The target is a DUF427 domain-containing protein from Streptomycetaceae.

Target sequence: MTPHSPGTSTGTGTGTGAHRVEVVPGTQHVTVTIDGRVVAESRRPLLLFETGLPVRYYLPPQDVDLSLFEPTDTHTTCPFKGEAAYWTYRGTEGGGGPRPDVVWAYPDPLDTVAEIKDHLSFYDTVADISVKDTD

Starting antibody Fv, with heavy (HC) and light (LC) chains each numbered sequentially: VH: QVQLVQSGAEVKKPGASVKVSCRASGYAIADYGVHWVRQAPGQGLEWMGWSLPYLGLTNYTQKFQGRVTLTTDTSINTAYMELSRLRPDDTAVYYCARIGYSEHGIILDSPWGQGTLVTVSS VL: QSVLTQPPSASGSPGQSVTISCTGTSNDVVRFALISWYQHHPGKAPKLMIYEVRFRPSGVPDRFSGSKSGNTASLTVSGLQAEDEADYYCNSEARNGKRVFGGGTKLTVL

Backbone model:
Amino acid sequence: MTPHSPGTSTGTGTGTGAHRVEVVPGTQHVTVTIDGRVVAESRRPLLLFETGLPVRYYLPPQDVDLSLFEPTDTHTTCPFKGEAAYWTYRGTEGGGGPRPDVVWAYPDPLDTVAEIKDHLSFYDTVADISVKDTD
Amino acid sequence: QVQLVQSGAEVKKPGASVKVSCRASGYAIADYGVHWVRQAPGQGLEWMGWSLPYLGLTNYTQKFQGRVTLTTDTSINTAYMELSRLRPDDTAVYYCARIGYSEHGIILDSPWGQGTLVTVSS
Amino acid sequence: QSVLTQPPSASGSPGQSVTISCTGTSNDVVRFALISWYQHHPGKAPKLMIYEVRFRPSGVPDRFSGSKSGNTASLTVSGLQAEDEADYYCNSEARNGKRVFGGGTKLTVL
Repeated sequence: MTPHSPGTSTGTGTGTGAHRVEVVPGTQHVTVTIDGRVVAESRRPLLLFETGLPVRYYLPPQDVDLSLFEPTDTHTTCPFKGEAAYWTYRGTEGGGGPRPDVVWAYPDPLDTVAEIKDHLSFYDTVADISVKDTD
Repeated sequence: QVQLVQSGAEVKKPGASVKVSCRASGYAIADYGVHWVRQAPGQGLEWMGWSLPYLGLTNYTQKFQGRVTLTTDTSINTAYMELSRLRPDDTAVYYCARIGYSEHGIILDSPWGQGTLVTVSS
Repeated sequence: QSVLTQPPSASGSPGQSVTISCTGTSNDVVRFALISWYQHHPGKAPKLMIYEVRFRPSGVPDRFSGSKSGNTASLTVSGLQAEDEADYYCNSEARNGKRVFGGGTKLTVL
């Protein structure tokens, strides 16, 4: 059994559950703003659905202004996605200062979520993430 | 509301076993699983292990390998911790806590159970 | 001994700020991006206050904040109140996926 195989449906109460991670290409228009500055804008997000978590938008690195960020030595391991690497938002002079480890990516994700390789996602408690349907 | 409710206090002799129950309400225990943590008198918190019923996985500290068994009965929404070959230094309050999933792993989330005192004395 | 070291005690007066440290041996042993903090009042269940270094679960007041620098994580309690008197534990993931607690810090409100 692999820990990242999609499971059966989750139930409420006494049902059996599965931890699932699913990646779906999206067409939404996603704009990410930190302290009033647009740091990313994409019309080709990957939507990551994970049991018990809100949907997460993973953006191609080409759609993120990485010059505004500094890579850090922070790494974490998710048993369902792999090892995450992190970036700090540098901040601006006269602005709110640096926002540590506010962005993550999976440079070498597990096979079941291979699509999110190097795509960047943002903590929504620090960044303002605007999502608009374009259909 | 989301809760974990544990079985009552136990008094045991050295060499016996104890089985502490942890019943979830407000969510399905199969979807999350539990951590087990203990606190001996005058000591800090000590993580014992966790179980993930969906994946059929458990993890224990080496200290408890071979003495601790973590199980889940999803039909009654209840997790169990059984500790065998009890010693007096196993006297502690035993807690269960919900496994939480964060963006990058699992955490000791809330809620925690109210704790179960297990006293081991001759 | 714990691989996460906390001072055994800390104190402050109402309204002040207190910072509790949690220092590990290295990232090779403990994943500091997964540091969480627990408040434990005697006779009650512990409560998660901070996860992943700095995030507060719903219902935790914003006067509790977390940070890290290198192999040291910090919990800061600002605007100290009498009910903040408790034991505080850091916790993180070891390399092999096992969890470890710090030794705990008894916070006294003077």

All structures and statements about binding here come from computation, and none from experiment.

The first candidate combines HC S102T and LC E93Q. The serine only grazes target E50 and L53, and the glutamate target T77. Predicted binding is much stronger, and this becomes the current lead. HC T102 remains peripheral, whereas LC Q93 packs against target T76 and T77 and hydrogen-bonds to the T77 backbone. A neutral amide may suit this uncharged patch, but the pose also shifts and neither mutation is isolated.

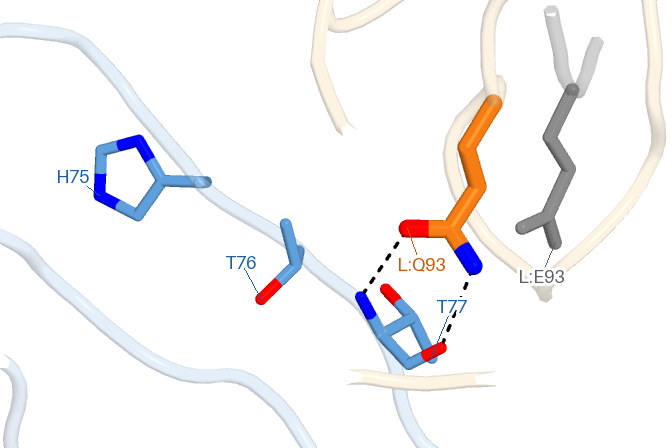
LC E93Q near target H75, T76 and T77, with the old side chain gray, the new one orange and the target blue. These views use one predicted model apiece and draw its polar contacts as dashes; some don't hold up in repeat predictions, and the text doesn't count them.

Next come HC Y54F, T102S, G105H and D109S. On the target, the tyrosine covers G17, A18, H19 and F80, the threonine and glycine make glancing contacts, and the aspartate touches P6 and hydrogen-bonds to the G7 backbone. The modelled interaction gets weaker. HC F54 keeps only target H19 and F80, HC S109 loses its contacts, and the other two stay marginal. A looser hold on the target's N-terminal stretch may contribute.

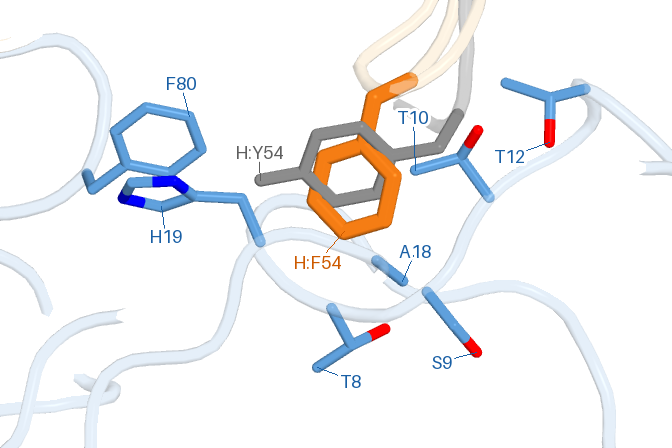
HC Y54F near target A18, H19 and F80.

HC G105F and I107L replace a glycine that skims target T77 to P79 and an isoleucine resting on target P6. Predicted binding is weaker than the current lead's. The leucine keeps that contact and the phenylalanine reaches target T76, but LC K68 loses its bonds to target T74 and D101, and HC Y54 leaves target H19. These losses may outweigh the added packing.

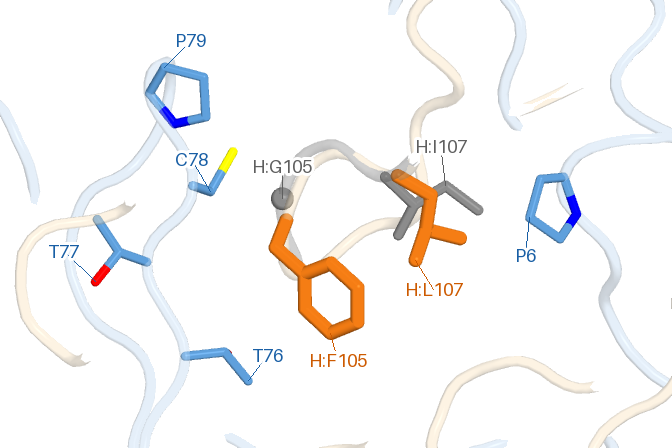
HC G105F and I107L with target P6 and T76 to P79.

HC Y54D, made alone, removes the ring lying against target G17 to H19 and F80. The modelled interaction gets stronger, and the mutation is carried forward. The aspartate touches target G17 and hydrogen-bonds to the H19 backbone. A short carboxylate is a good acceptor for a backbone NH, which may be worth more here than broad aromatic contact.

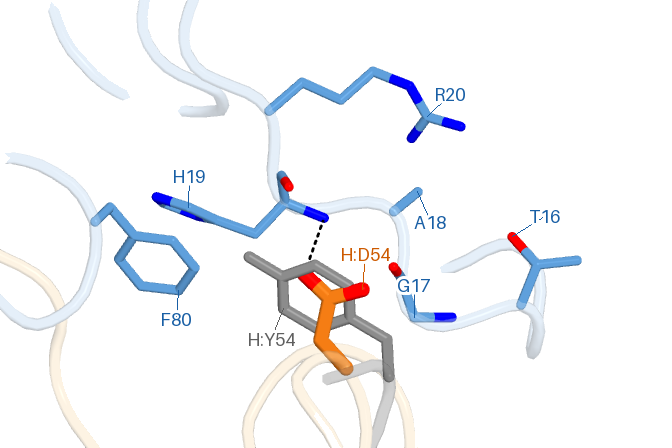
HC Y54D beside target G17, A18, H19 and F80.

The following candidate carries HC L55I, L57K and D109T with LC V53T. Of the old residues, only HC L55 (on target F80) and HC D109 (on target P6 and G7) make steady contact. Predicted binding is stronger, so all four enter the current lead. The isoleucine stays on target F80, while the other three have no stable partner. In a shifted pose, HC E103 gains target W104, LC F32 gains target D73, and LC R31 moves its salt bridge from target E83 to D73, so the benefit may be indirect.

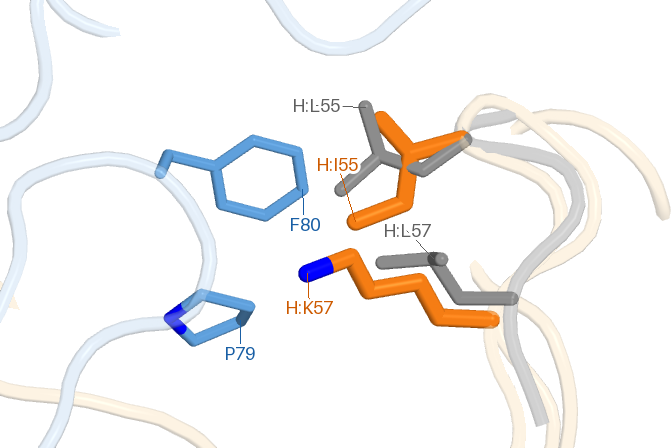
HC L55I and L57K with target P79 and F80.

HC G105I is then joined by LC R31H, R54G and G97R. The two arginines being replaced pair with target D73 and pack on target P100, respectively, and both glycines brush target T77. The modelled interaction gets much weaker. HC I105, LC H31 and LC R97 reach target T76, H75 and T77, but the salt bridge and P100 contact disappear, as does the backbone hydrogen bond between LC F32 and target H75. The new packing probably cannot repay these losses.

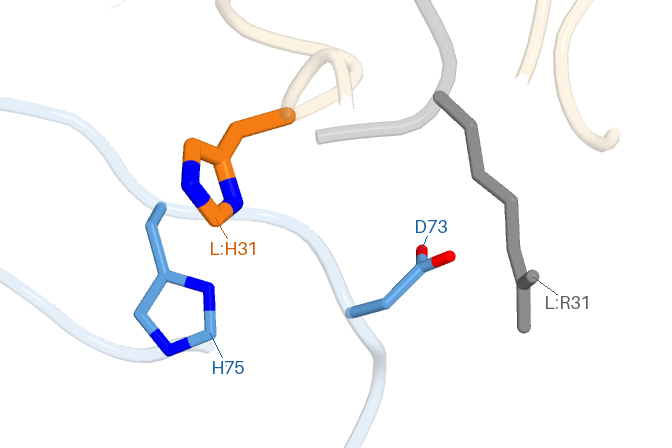
LC R31H near target D73 and H75, with the old binder laid onto the new pose.

LC L34I alters a leucine lying on target T74 and T76. Predicted binding is essentially unchanged, and the current lead stays. The isoleucine keeps only target T76, while LC K68 gains a hydrogen bond to target T74, possibly in compensation.

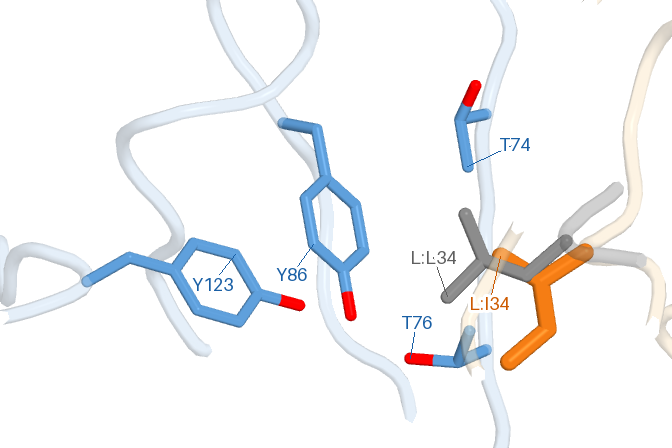
LC L34I among target T74, T76, Y86 and Y123.

HC D54N and LC F32W change the aspartate bonded to the target H19 backbone and a phenylalanine that packs on target D73 and pairs its backbone with H75. Predicted binding becomes much weaker. The tryptophan preserves both contacts, but the asparagine touches target G17 without the H19 bond, and LC R95 loses a salt bridge to target E83. This fits a preference for the carboxylate, although the larger ring may share the responsibility.

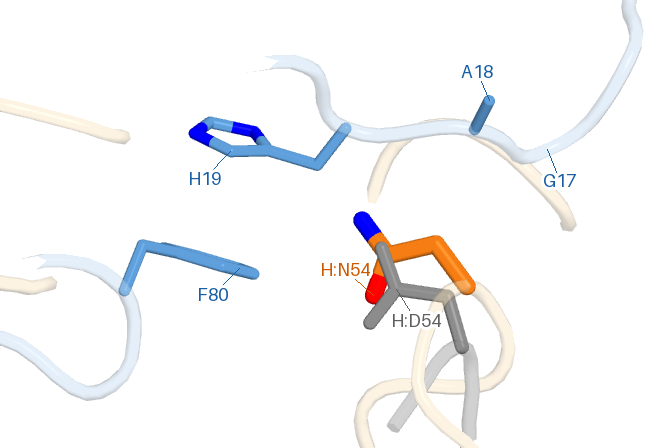
HC D54N near target G17, A18 and H19.

In HC G105L with LC F55L, the glycine starts with little contact along target T77 to P79, and the phenylalanine covers target Y123, T125 and V126. The modelled interaction gets stronger, and the pair passes into the current lead. LC L55 retains target Y123 and T125, and HC L105 packs on target T76. Its neighbour HC H104 gains T76 and a backbone hydrogen bond with target C78, while LC L34 reaches target Y86. The loops seem to seat more closely, though reaching T76 cannot be the whole explanation, since phenylalanine and isoleucine at HC 105 also do so.

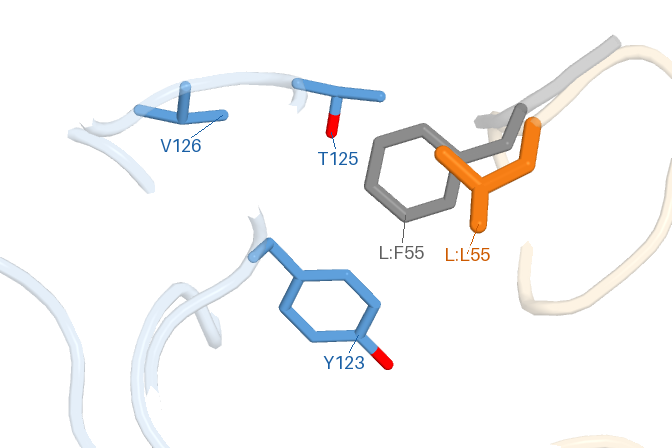
LC F55L against target Y123, T125 and V126.

LC F32Y and L34F enlarge the residues contacting target D73 and H75, and target T74, T76 and Y86, respectively. Predicted binding holds about level, and neither is kept. Their contacts survive and LC F34 adds target D101, but LC L55 leaves target T125. The extra bulk appears tolerated without net benefit.

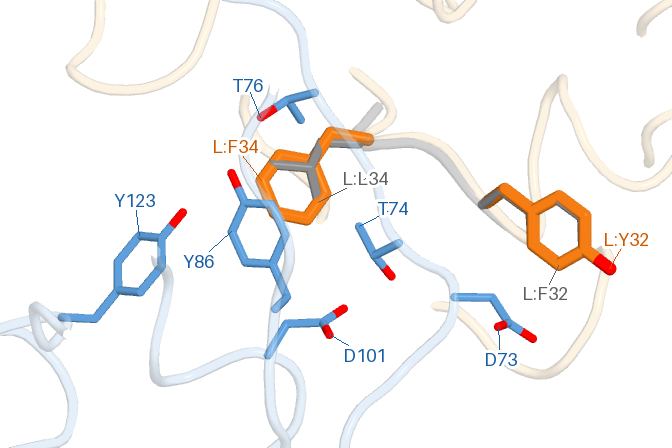
LC L34F and F32Y near target D73, T74, T76, Y86 and D101.

Another candidate pairs HC T102S, at the fringe of target E50 and L53, with LC L34I, on target T74, T76 and Y86. The modelled interaction gets far weaker. The isoleucine keeps all three partners and the serine still grazes target L53, so the contacts hardly explain the drop. Because LC L34I was neutral in an earlier background, suspicion falls on the serine, perhaps through a more flexible loop.

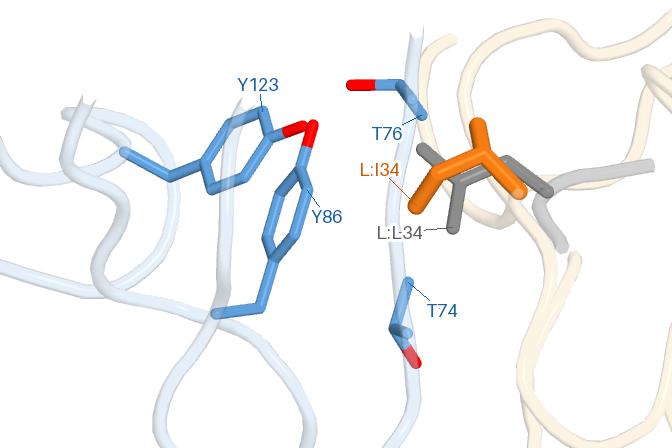
LC L34I with target T74, T76 and Y86.

HC I55Q and LC Q93N replace an isoleucine packed on target T16 and F80 and a glutamine that now only brushes target T77. There is no real change in predicted binding, and the current lead stands. Both new amides make only faint contact, suggesting that neither position bears much load in this pose.

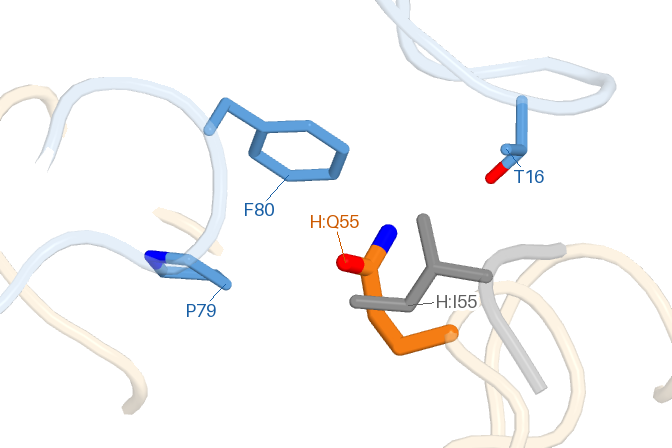
HC I55Q near target T16, P79 and F80.

HC D31N, I55V and H104F are combined with LC F32Y. The aspartate skims target A18, the isoleucine lies on target T16 and F80, and the phenylalanine meets target D73 and H75. The histidine sits among target T76, Y86, W104 and Y123, hydrogen-bonding to Y123 and the C78 backbone. Predicted binding is much weaker. HC N31 reaches target G17, HC V55 keeps F80, and LC Y32 retains its contacts. HC F104 fills the same site but cannot hydrogen-bond to target Y123, and the shifted pose brings HC E103 near the like-charged target E50. Either could be costly.

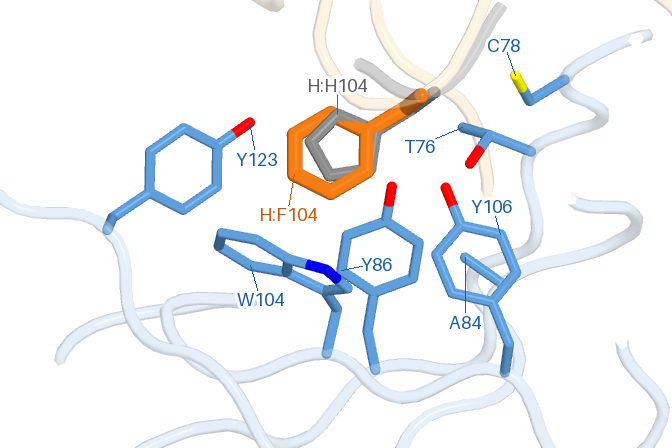
HC H104F among target T76, C78, Y86, W104 and Y123.

HC L105F and LC L55A exchange the leucines on target T76 and on target Y123 and T125, respectively. The modelled interaction gets considerably weaker. The phenylalanine still meets T76, whereas the alanine reaches nothing steadily. Lost cover over Y123 is a plausible cause, but so is the ring, as both candidates bearing HC F105 fare poorly.

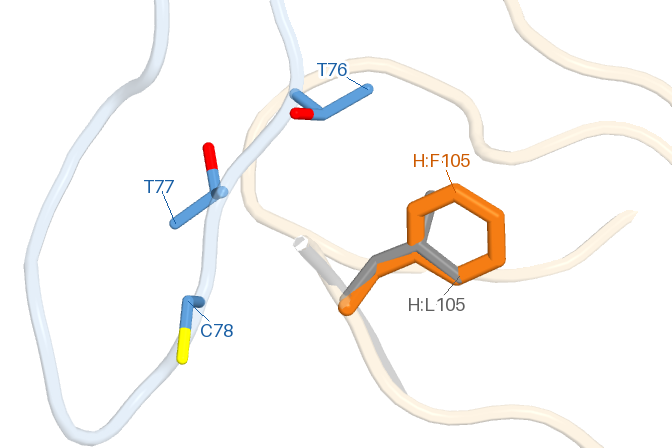
HC L105F beside target T76, T77 and C78.

HC I55P alone replaces the isoleucine on target T16 and F80. Predicted binding stays about the same, and the mutation is not adopted. The proline has no steady target contact, which again suggests that this packing is dispensable.

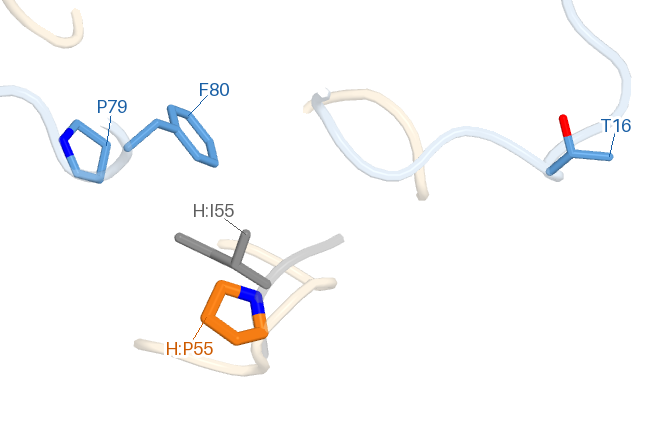
HC I55P near target T16, P79 and F80.

The best design overall carries HC Y54D, L55I, L57K, S102T, G105L and D109T with LC V53T, F55L and E93Q. Its modelled interface is confident, and its predicted binding is much stronger than at the start.

Final sequence: VH: QVQLVQSGAEVKKPGASVKVSCRASGYAIADYGVHWVRQAPGQGLEWMGWSLPDIGKTNYTQKFQGRVTLTTDTSINTAYMELSRLRPDDTAVYYCARIGYTEHLIILTSPWGQGTLVTVSS VL: QSVLTQPPSASGSPGQSVTISCTGTSNDVVRFALISWYQHHPGKAPKLMIYETRLRPSGVPDRFSGSKSGNTASLTVSGLQAEDEADYYCNSQARNGKRVFGGGTKLTVL

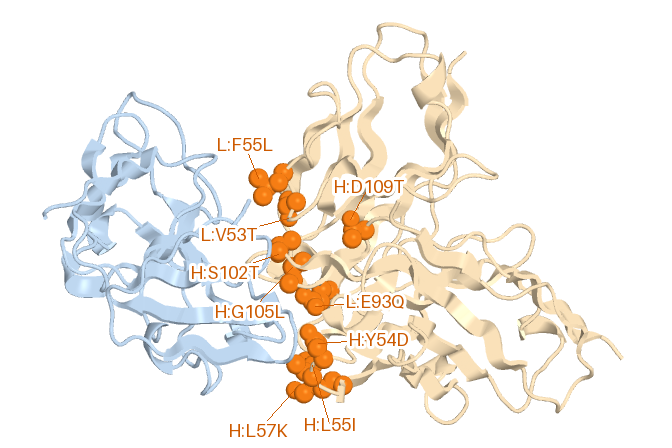
The final complex, with the target pale blue, the binder pale orange and side chains that differ from the start as orange spheres.

For this target, the predictions favor an interface centred on the third HC loop. HC E103 supplies an acid for target R56 and backbone-mediated hydrogen bonds to target K81 and Y106. HC H104 offers a polar ring that fits among target Y86, W104 and Y123 and hydrogen-bonds to the last. Around them, HC Y101 covers target H19 and F80, HC L52 and I106 pack on target P79, and leucines suit HC 105 and LC 34 at target T76, and LC 55 at target Y123. LC F32 holds target D73 and H75, and LC E52 adds a second hydrogen bond to target Y123.

Aspartate at HC 54 is the only isolated gain, and threonine appears preferable to serine at HC 102, while HC 55 is permissive. The predictions also argue against asparagine at HC 54, phenylalanine at HC 104 or 105, alanine at LC 55, and removing the arginines at LC 31 and 54, although each of these is seen only alongside other mutations.